The binder covered a face of bacterial ferrous iron transport protein A where strands, two helical stretches and the N-terminus come together. Much of the strand surface is hydrophobic, while the helices and loops supply several basic side chains and a pair of acidic ones.

Target sequence: MNRLTNVKAGKRAVLVSIDGGRCAEMRLAEMGFLPGVEIQVINNSGIGPLTVNIKGTKMALGHGLARKILVKEEQQCLK

Starting antibody Fv: VH: QVQLKESGPGILQPSQTLSLTCSFSGFSLSEDVGGVSWIRQPSGKGLEWLAHIYVEDDKYYNPSLKSRLKISKDTSNNQVFLKITSVDTADTATYYCVQGALGYWGQGTSVTVSS VL: DIVLTQSPGSLAVSLGQRATISCRASESLVRLGFKYMHWYQQKPGQPPKLLIYRASWSLSGIPDRFSGSGSRTDFTLTINPVEADDVATYYCQQDYNYPYTFGAGTKLEIK

All structures and binding effects described here came from computation, not from measurement. Binder residues are marked HC or LC for the heavy or light chain and numbered sequentially along each, and unmarked residues belong to the target. Each mutant was built on the best design so far, called the parent, which changed only where stated.

## Mutant 1: LC 59

LC L59→Q changed a CDR-L2 leucine that only grazed target M1. With this substitution in the binder, predicted affinity held about level. The glutamine grazed M1 too, suggesting that the position was too peripheral for its polarity to matter much.

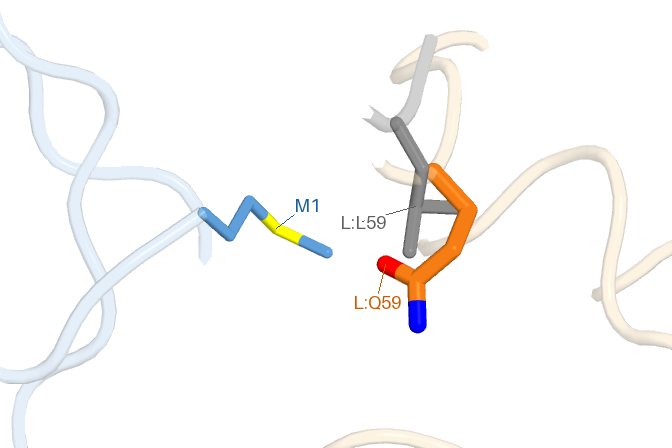
LC L59→Q beside target M1, with the old side chain gray, the new one orange and the target blue. In every panel, a dashed line is a polar contact in that particular model; the text counts only contacts that most of the models share.

## Mutant 2: LC 34

LC F34→M replaced a CDR-L1 ring that lay against L15, S17, I18, E25, L34 and P35 of the target. For this mutant, predicted binding deteriorated. No reliable pose emerged, but a flexible methionine probably filled this largely hydrophobic patch less well than a flat ring.

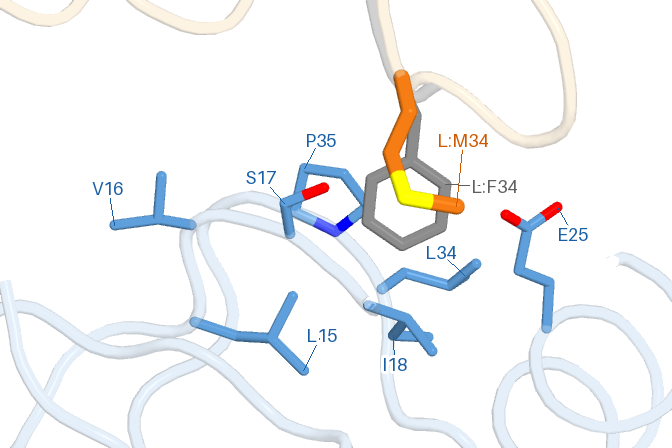
LC F34→M among target L15, I18, E25, L34 and P35.

## Mutant 3: HC 30, LC 33 and 36

HC S30→T in CDR-H1 came with LC G33→T and LC Y36→M in CDR-L1. The serine's backbone had hydrogen-bonded to R67, the glycine had brushed P35, and the tyrosine had hydrogen-bonded to E25. The combination appeared highly detrimental to computed binding. The complex could not be modelled with confidence, and no one substitution could be blamed.

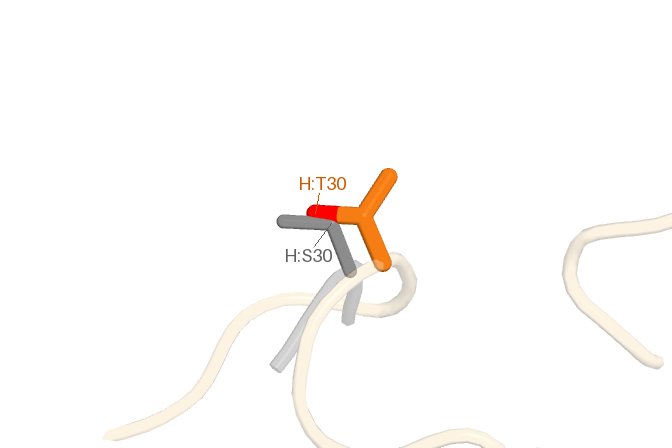
HC S30→T, with no target residue near enough to draw.

## Mutant 4: HC 34, LC 36 and 59

HC G34→L in CDR-H1 was combined with LC Y36→N and LC L59→Q. The glycine had scarcely reached R3 and D19, the tyrosine had bonded to E25, and the leucine had grazed M1. With these installed, the design was predicted to be a far superior binder and became the parent.

HC L34 packed against R3 and R67, plausibly using their aliphatic stems. LC N36 made no steady contact, and LC Q59 still grazed M1. HC E31 gained a hydrogen bond to H63, HC Y54 met G20, and HC D32 traded its salt bridge with R3 for a backbone hydrogen bond, while HC V33 left R67 and K68. Filling the space beside the glycine may have helped, but only the neutral LC L59→Q had been tested alone.

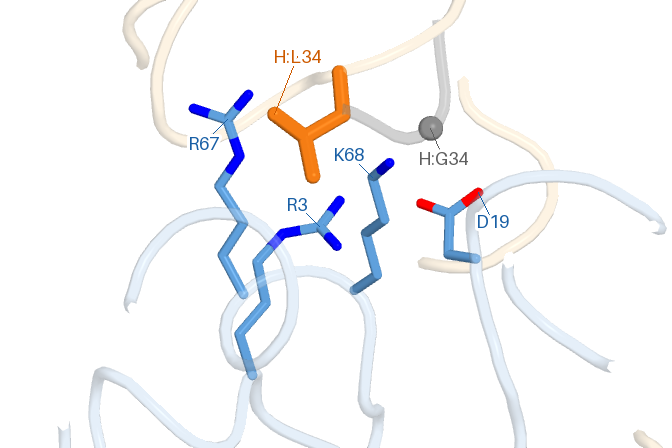
HC G34→L with target R3, D19, R67 and K68.

## Mutant 5: HC 31 and 34, LC 34

HC E31→V, HC L34→Q and LC F34→H replaced a glutamate bonded to H63 and R67, the leucine against R3 and R67, and the ring on the hydrophobic patch. So engineered, the binder was expected to be a much looser partner. Its pose was uncertain, though both the lost charge and the more polar packing residues could have contributed.

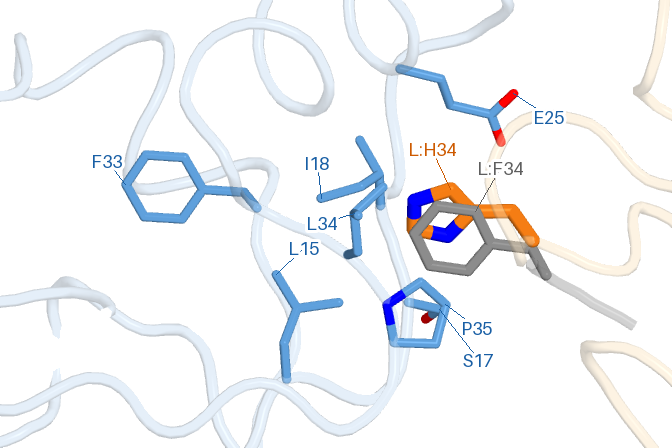
LC F34→H among target L15, I18, E25, F33 and P35.

## Mutant 6: LC 33, 35 and 57

LC G33→P and LC K35→A altered CDR-L1 residues with little or no target contact, while LC W57→F shrank a CDR-L2 ring resting on V14, V16 and K72. The modelled binder ended up binding far worse. There was no dependable pose to show whether a constrained loop, the missing lysine or the smaller ring was responsible.

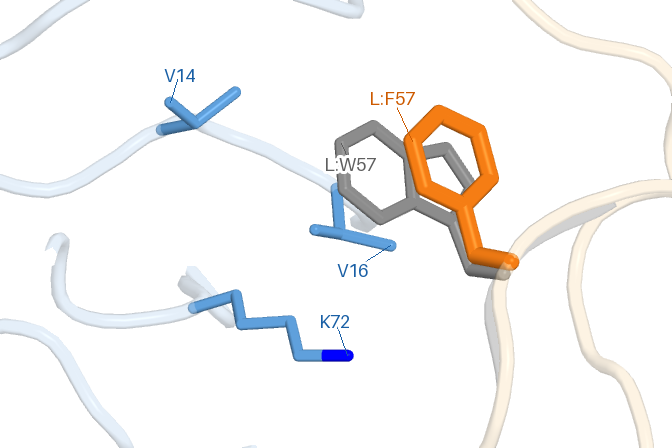
LC W57→F laid onto the parent's pose, with target V14, V16 and K72.

## Mutant 7: HC 34 and 99, LC 53

HC L34→R, HC Q99→A and LC Y53→K replaced the leucine against R3 and R67, a CDR-H3 glutamine hydrogen-bonded to D19, and a framework tyrosine on M1 and V16. When these went in, predicted affinity fell sharply. No convincing pose remained, and repulsion between the new arginine and the target's two was one possible cause among several.

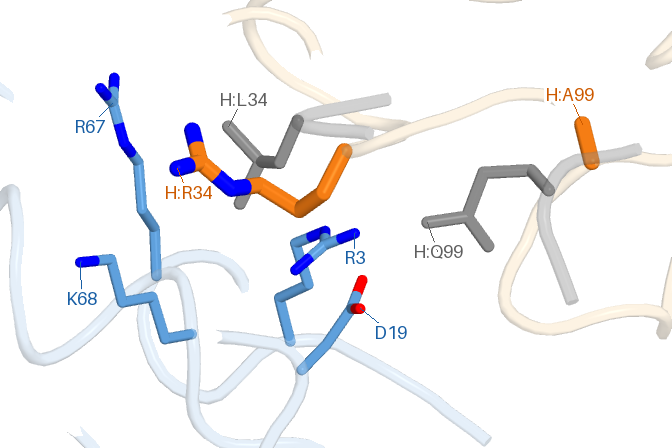
HC L34→R and HC Q99→A with target R3, D19, R67 and K68.

## Mutant 8: LC 34

LC F34→P replaced the ring lying against L15, I18, P35 and their neighbours. For this mutant, computed binding deteriorated severely. The binder could not be placed reliably, presumably because proline lacks the ring's reach and also restricts the loop's backbone.

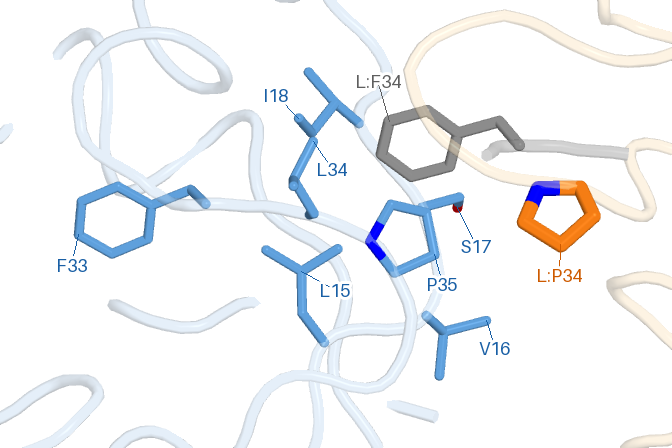
LC F34→P among target L15, I18, F33, L34 and P35.

## Mutant 9: HC 100

HC G100→N added a side chain at a CDR-H3 position with no steady target contact. It appeared beneficial to predicted binding and was carried forward into the new parent. The asparagine made no steady contact either, so the contacts did not explain the gain.

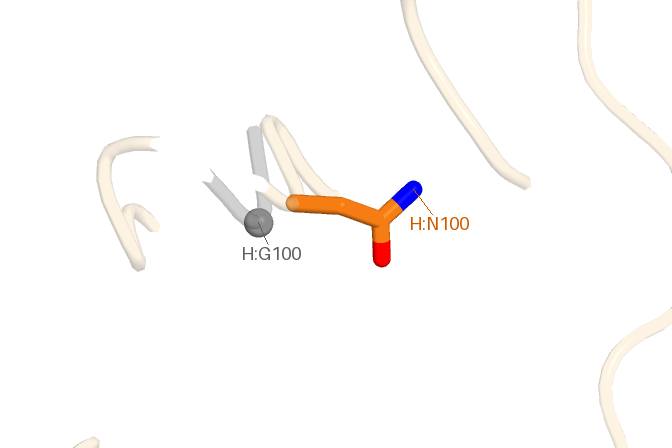
HC G100→N, with no target residue close enough to show.

## Mutant 10: LC 34

LC F34→I put a branched aliphatic side chain where the ring touched L15, S17, I18, E25 and P35. With it installed, the design was modelled as a far inferior binder. Isoleucine kept only P35, and LC W57 lost V14. Hydrophobicity alone seemed insufficient without the ring's shape and reach.

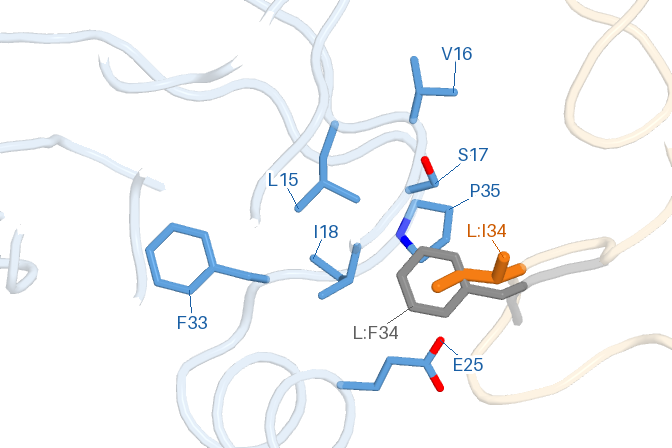
LC F34→I among target L15, S17, I18, E25 and P35.

## Mutant 11: HC 31, LC 31 and 53

HC E31→W, LC R31→E and LC Y53→I came together. The glutamate had bonded to H63 and R67, the CDR-L1 arginine had paired with E25 while lying against like-charged R22, and the tyrosine had covered M1 and V16. The target was predicted to find this mutant a looser partner.

HC W31 packed against H63, LC E31 paired with R22, and LC I53 kept only M1. Elsewhere, gains included a salt bridge from LC R54 to E25, while LC L32 lost E25 and LC F34 lost S17. Relieving the repulsion apparently did not make up for the contacts surrendered.

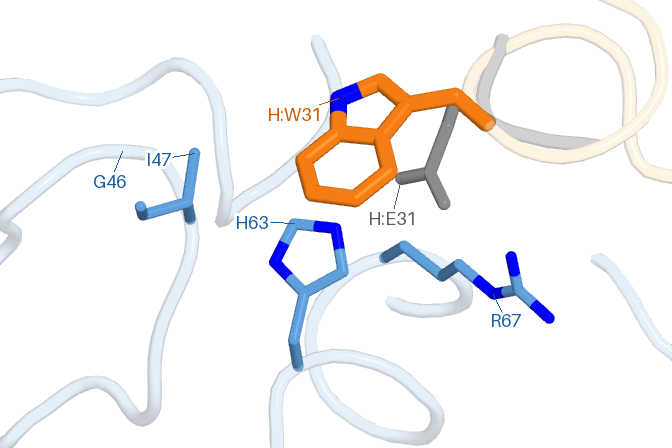
HC E31→W with target G46, I47, H63 and R67.

## Mutant 12: HC 102, LC 34 and 60

HC L102→I, LC F34→I and LC S60→D changed a CDR-H3 leucine on L70, the ring on the hydrophobic patch, and a CDR-L2 serine brushing M1. The binder ended up with far worse predicted binding. No trustworthy pose was found, and LC F34→I, already damaging alone, could have accounted for the loss.

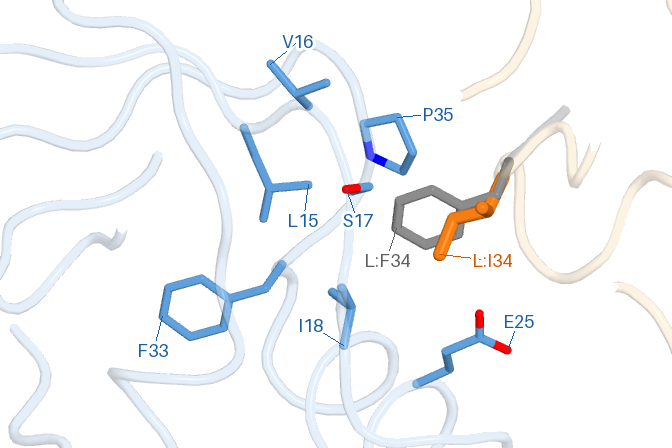
LC F34→I with target L15, V16, I18, E25 and P35.

## Mutant 13: HC 102

HC L102→F enlarged the side chain resting on L70. When it went in, computed affinity fell. The ring reached M1, N2 and R3 as well as L70, but HC Q99 lost its hydrogen bond to D19. The extra bulk may have shifted CDR-H3, costing more than the added packing returned.

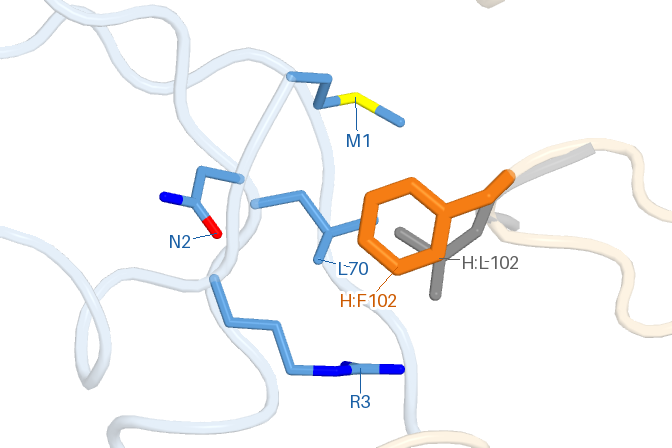
HC L102→F with target M1, N2, R3 and L70.

## Mutant 14: HC 32

HC D32→N neutralized a CDR-H1 residue whose backbone hydrogen-bonded to R3. For this mutant, predicted binding persisted essentially unchanged, and the parent was kept. The bond survived, as expected for one that does not use the side chain.

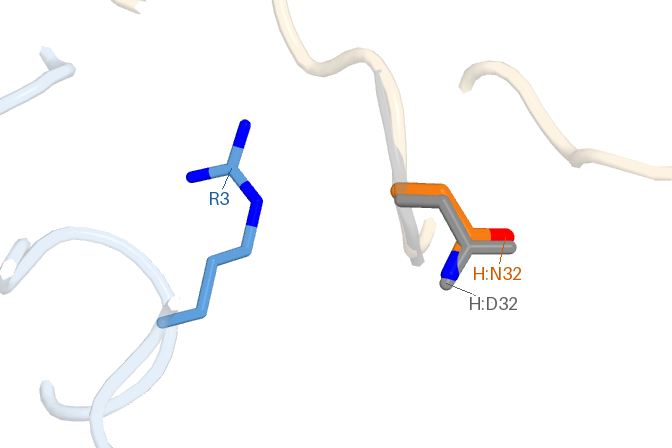
HC D32→N beside target R3.

## Mutant 15: LC 33, 53 and 58

LC G33→L, LC Y53→E and LC S58→E replaced the glycine near P35, the tyrosine on M1 and V16, and a CDR-L2 serine whose backbone bonded to K72. Together they appeared strongly detrimental to modelled binding.

LC L33 packed against P35, LC E58 kept the backbone bond, and LC E53 held M1 and bonded to S17 but lost V16. Among other shifts, LC L32 left E25. Placing a carboxylate on hydrophobic surface may have been costly, as may losing the glycine's flexibility.

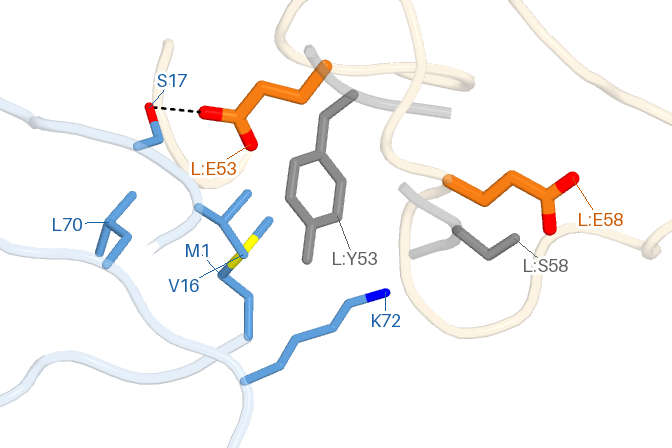
LC Y53→E and LC S58→E with target M1, V16, S17, L70 and K72.

## Mutant 16: HC 30 and 32, LC 97

HC S30→T and HC D32→I changed residues bonded through their backbones to R67 and R3, while LC N97→E replaced a CDR-L3 asparagine hydrogen-bonded to R22. With all three installed, the design was predicted to be an inferior binder. Both backbone bonds persisted, but LC E97 made no steady contact, HC E31 lost its salt bridge to R67, and HC V33 lost its backbone bond to R3. These losses probably outweighed some added packing elsewhere.

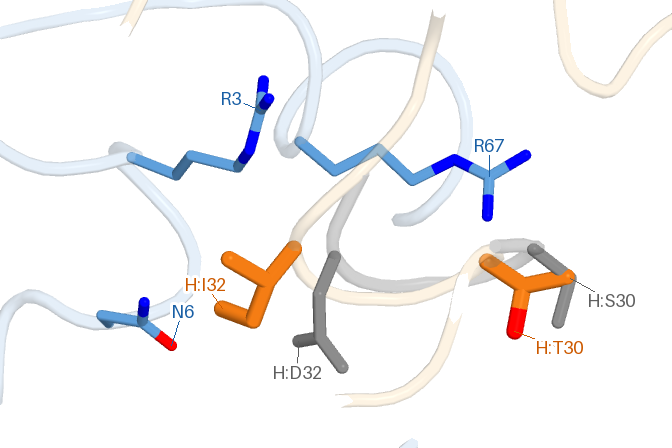
HC D32→I and HC S30→T with target R3, N6 and R67.

## Mutant 17: HC 31 and 101, LC 34

HC E31→N, HC A101→P and LC F34→Y changed the glutamate bonded to H63 and R67, a CDR-H3 alanine against D19, and the ring on the hydrophobic patch. So engineered, the binder was computed to be a far looser partner.

LC Y34 kept the ring's contacts and HC P101 added L70, but HC N31 only grazed R67, and the bonds from HC Q99 to D19 and HC V33 to R3 disappeared. The lost polar contacts offered a plausible explanation, though a penalty for the tyrosine hydroxyl could not be excluded.

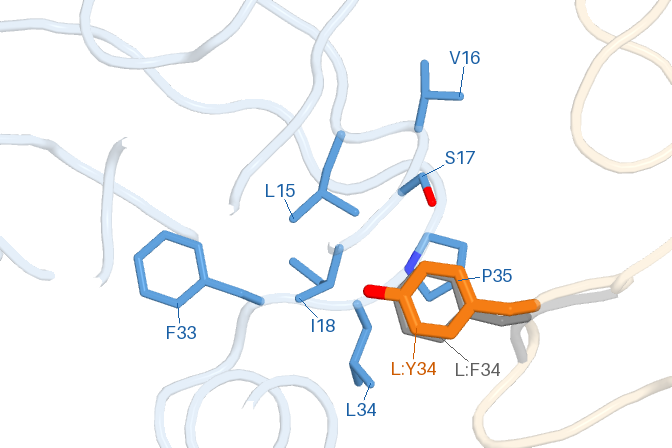
LC F34→Y among target L15, S17, I18, L34 and P35.

## The final design

The best design was mutant 9, predicted to bind far better than the start. It carried HC G34→L, HC G100→N, LC Y36→N and LC L59→Q.

Final sequence: VH: QVQLKESGPGILQPSQTLSLTCSFSGFSLSEDVLGVSWIRQPSGKGLEWLAHIYVEDDKYYNPSLKSRLKISKDTSNNQVFLKITSVDTADTATYYCVQNALGYWGQGTSVTVSS VL: DIVLTQSPGSLAVSLGQRATISCRASESLVRLGFKNMHWYQQKPGQPPKLLIYRASWSQSGIPDRFSGSGSRTDFTLTINPVEADDVATYYCQQDYNYPYTFGAGTKLEIK

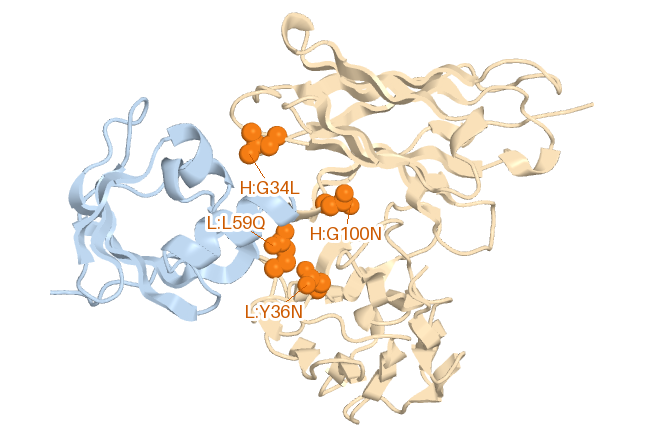
The final complex, with the target pale blue, the binder pale orange and side chains that differ from the start as orange spheres.

The predictions most clearly favored phenylalanine at LC 34, against L15, I18 and P35, where methionine, isoleucine and proline each did worse on their own. They also favored leucine over phenylalanine at HC 102, beside L70, and asparagine over glycine at HC 100.

Less certainly, since the evidence came from combined substitutions, they favored leucine at HC 34 against R3 and R67, and large aromatics at LC 53 and LC 57 over the strand around V16. The preferred design surrounded this packing with polar partners: HC E31 for H63 and R67, HC Q99 for D19, LC R31 for E25 and LC N97 for R22. LC 59 and HC 32 tolerated glutamine and asparagine, respectively. The predictions argued against putting charges at the packing positions and against gaining contact area at the expense of those polar bonds.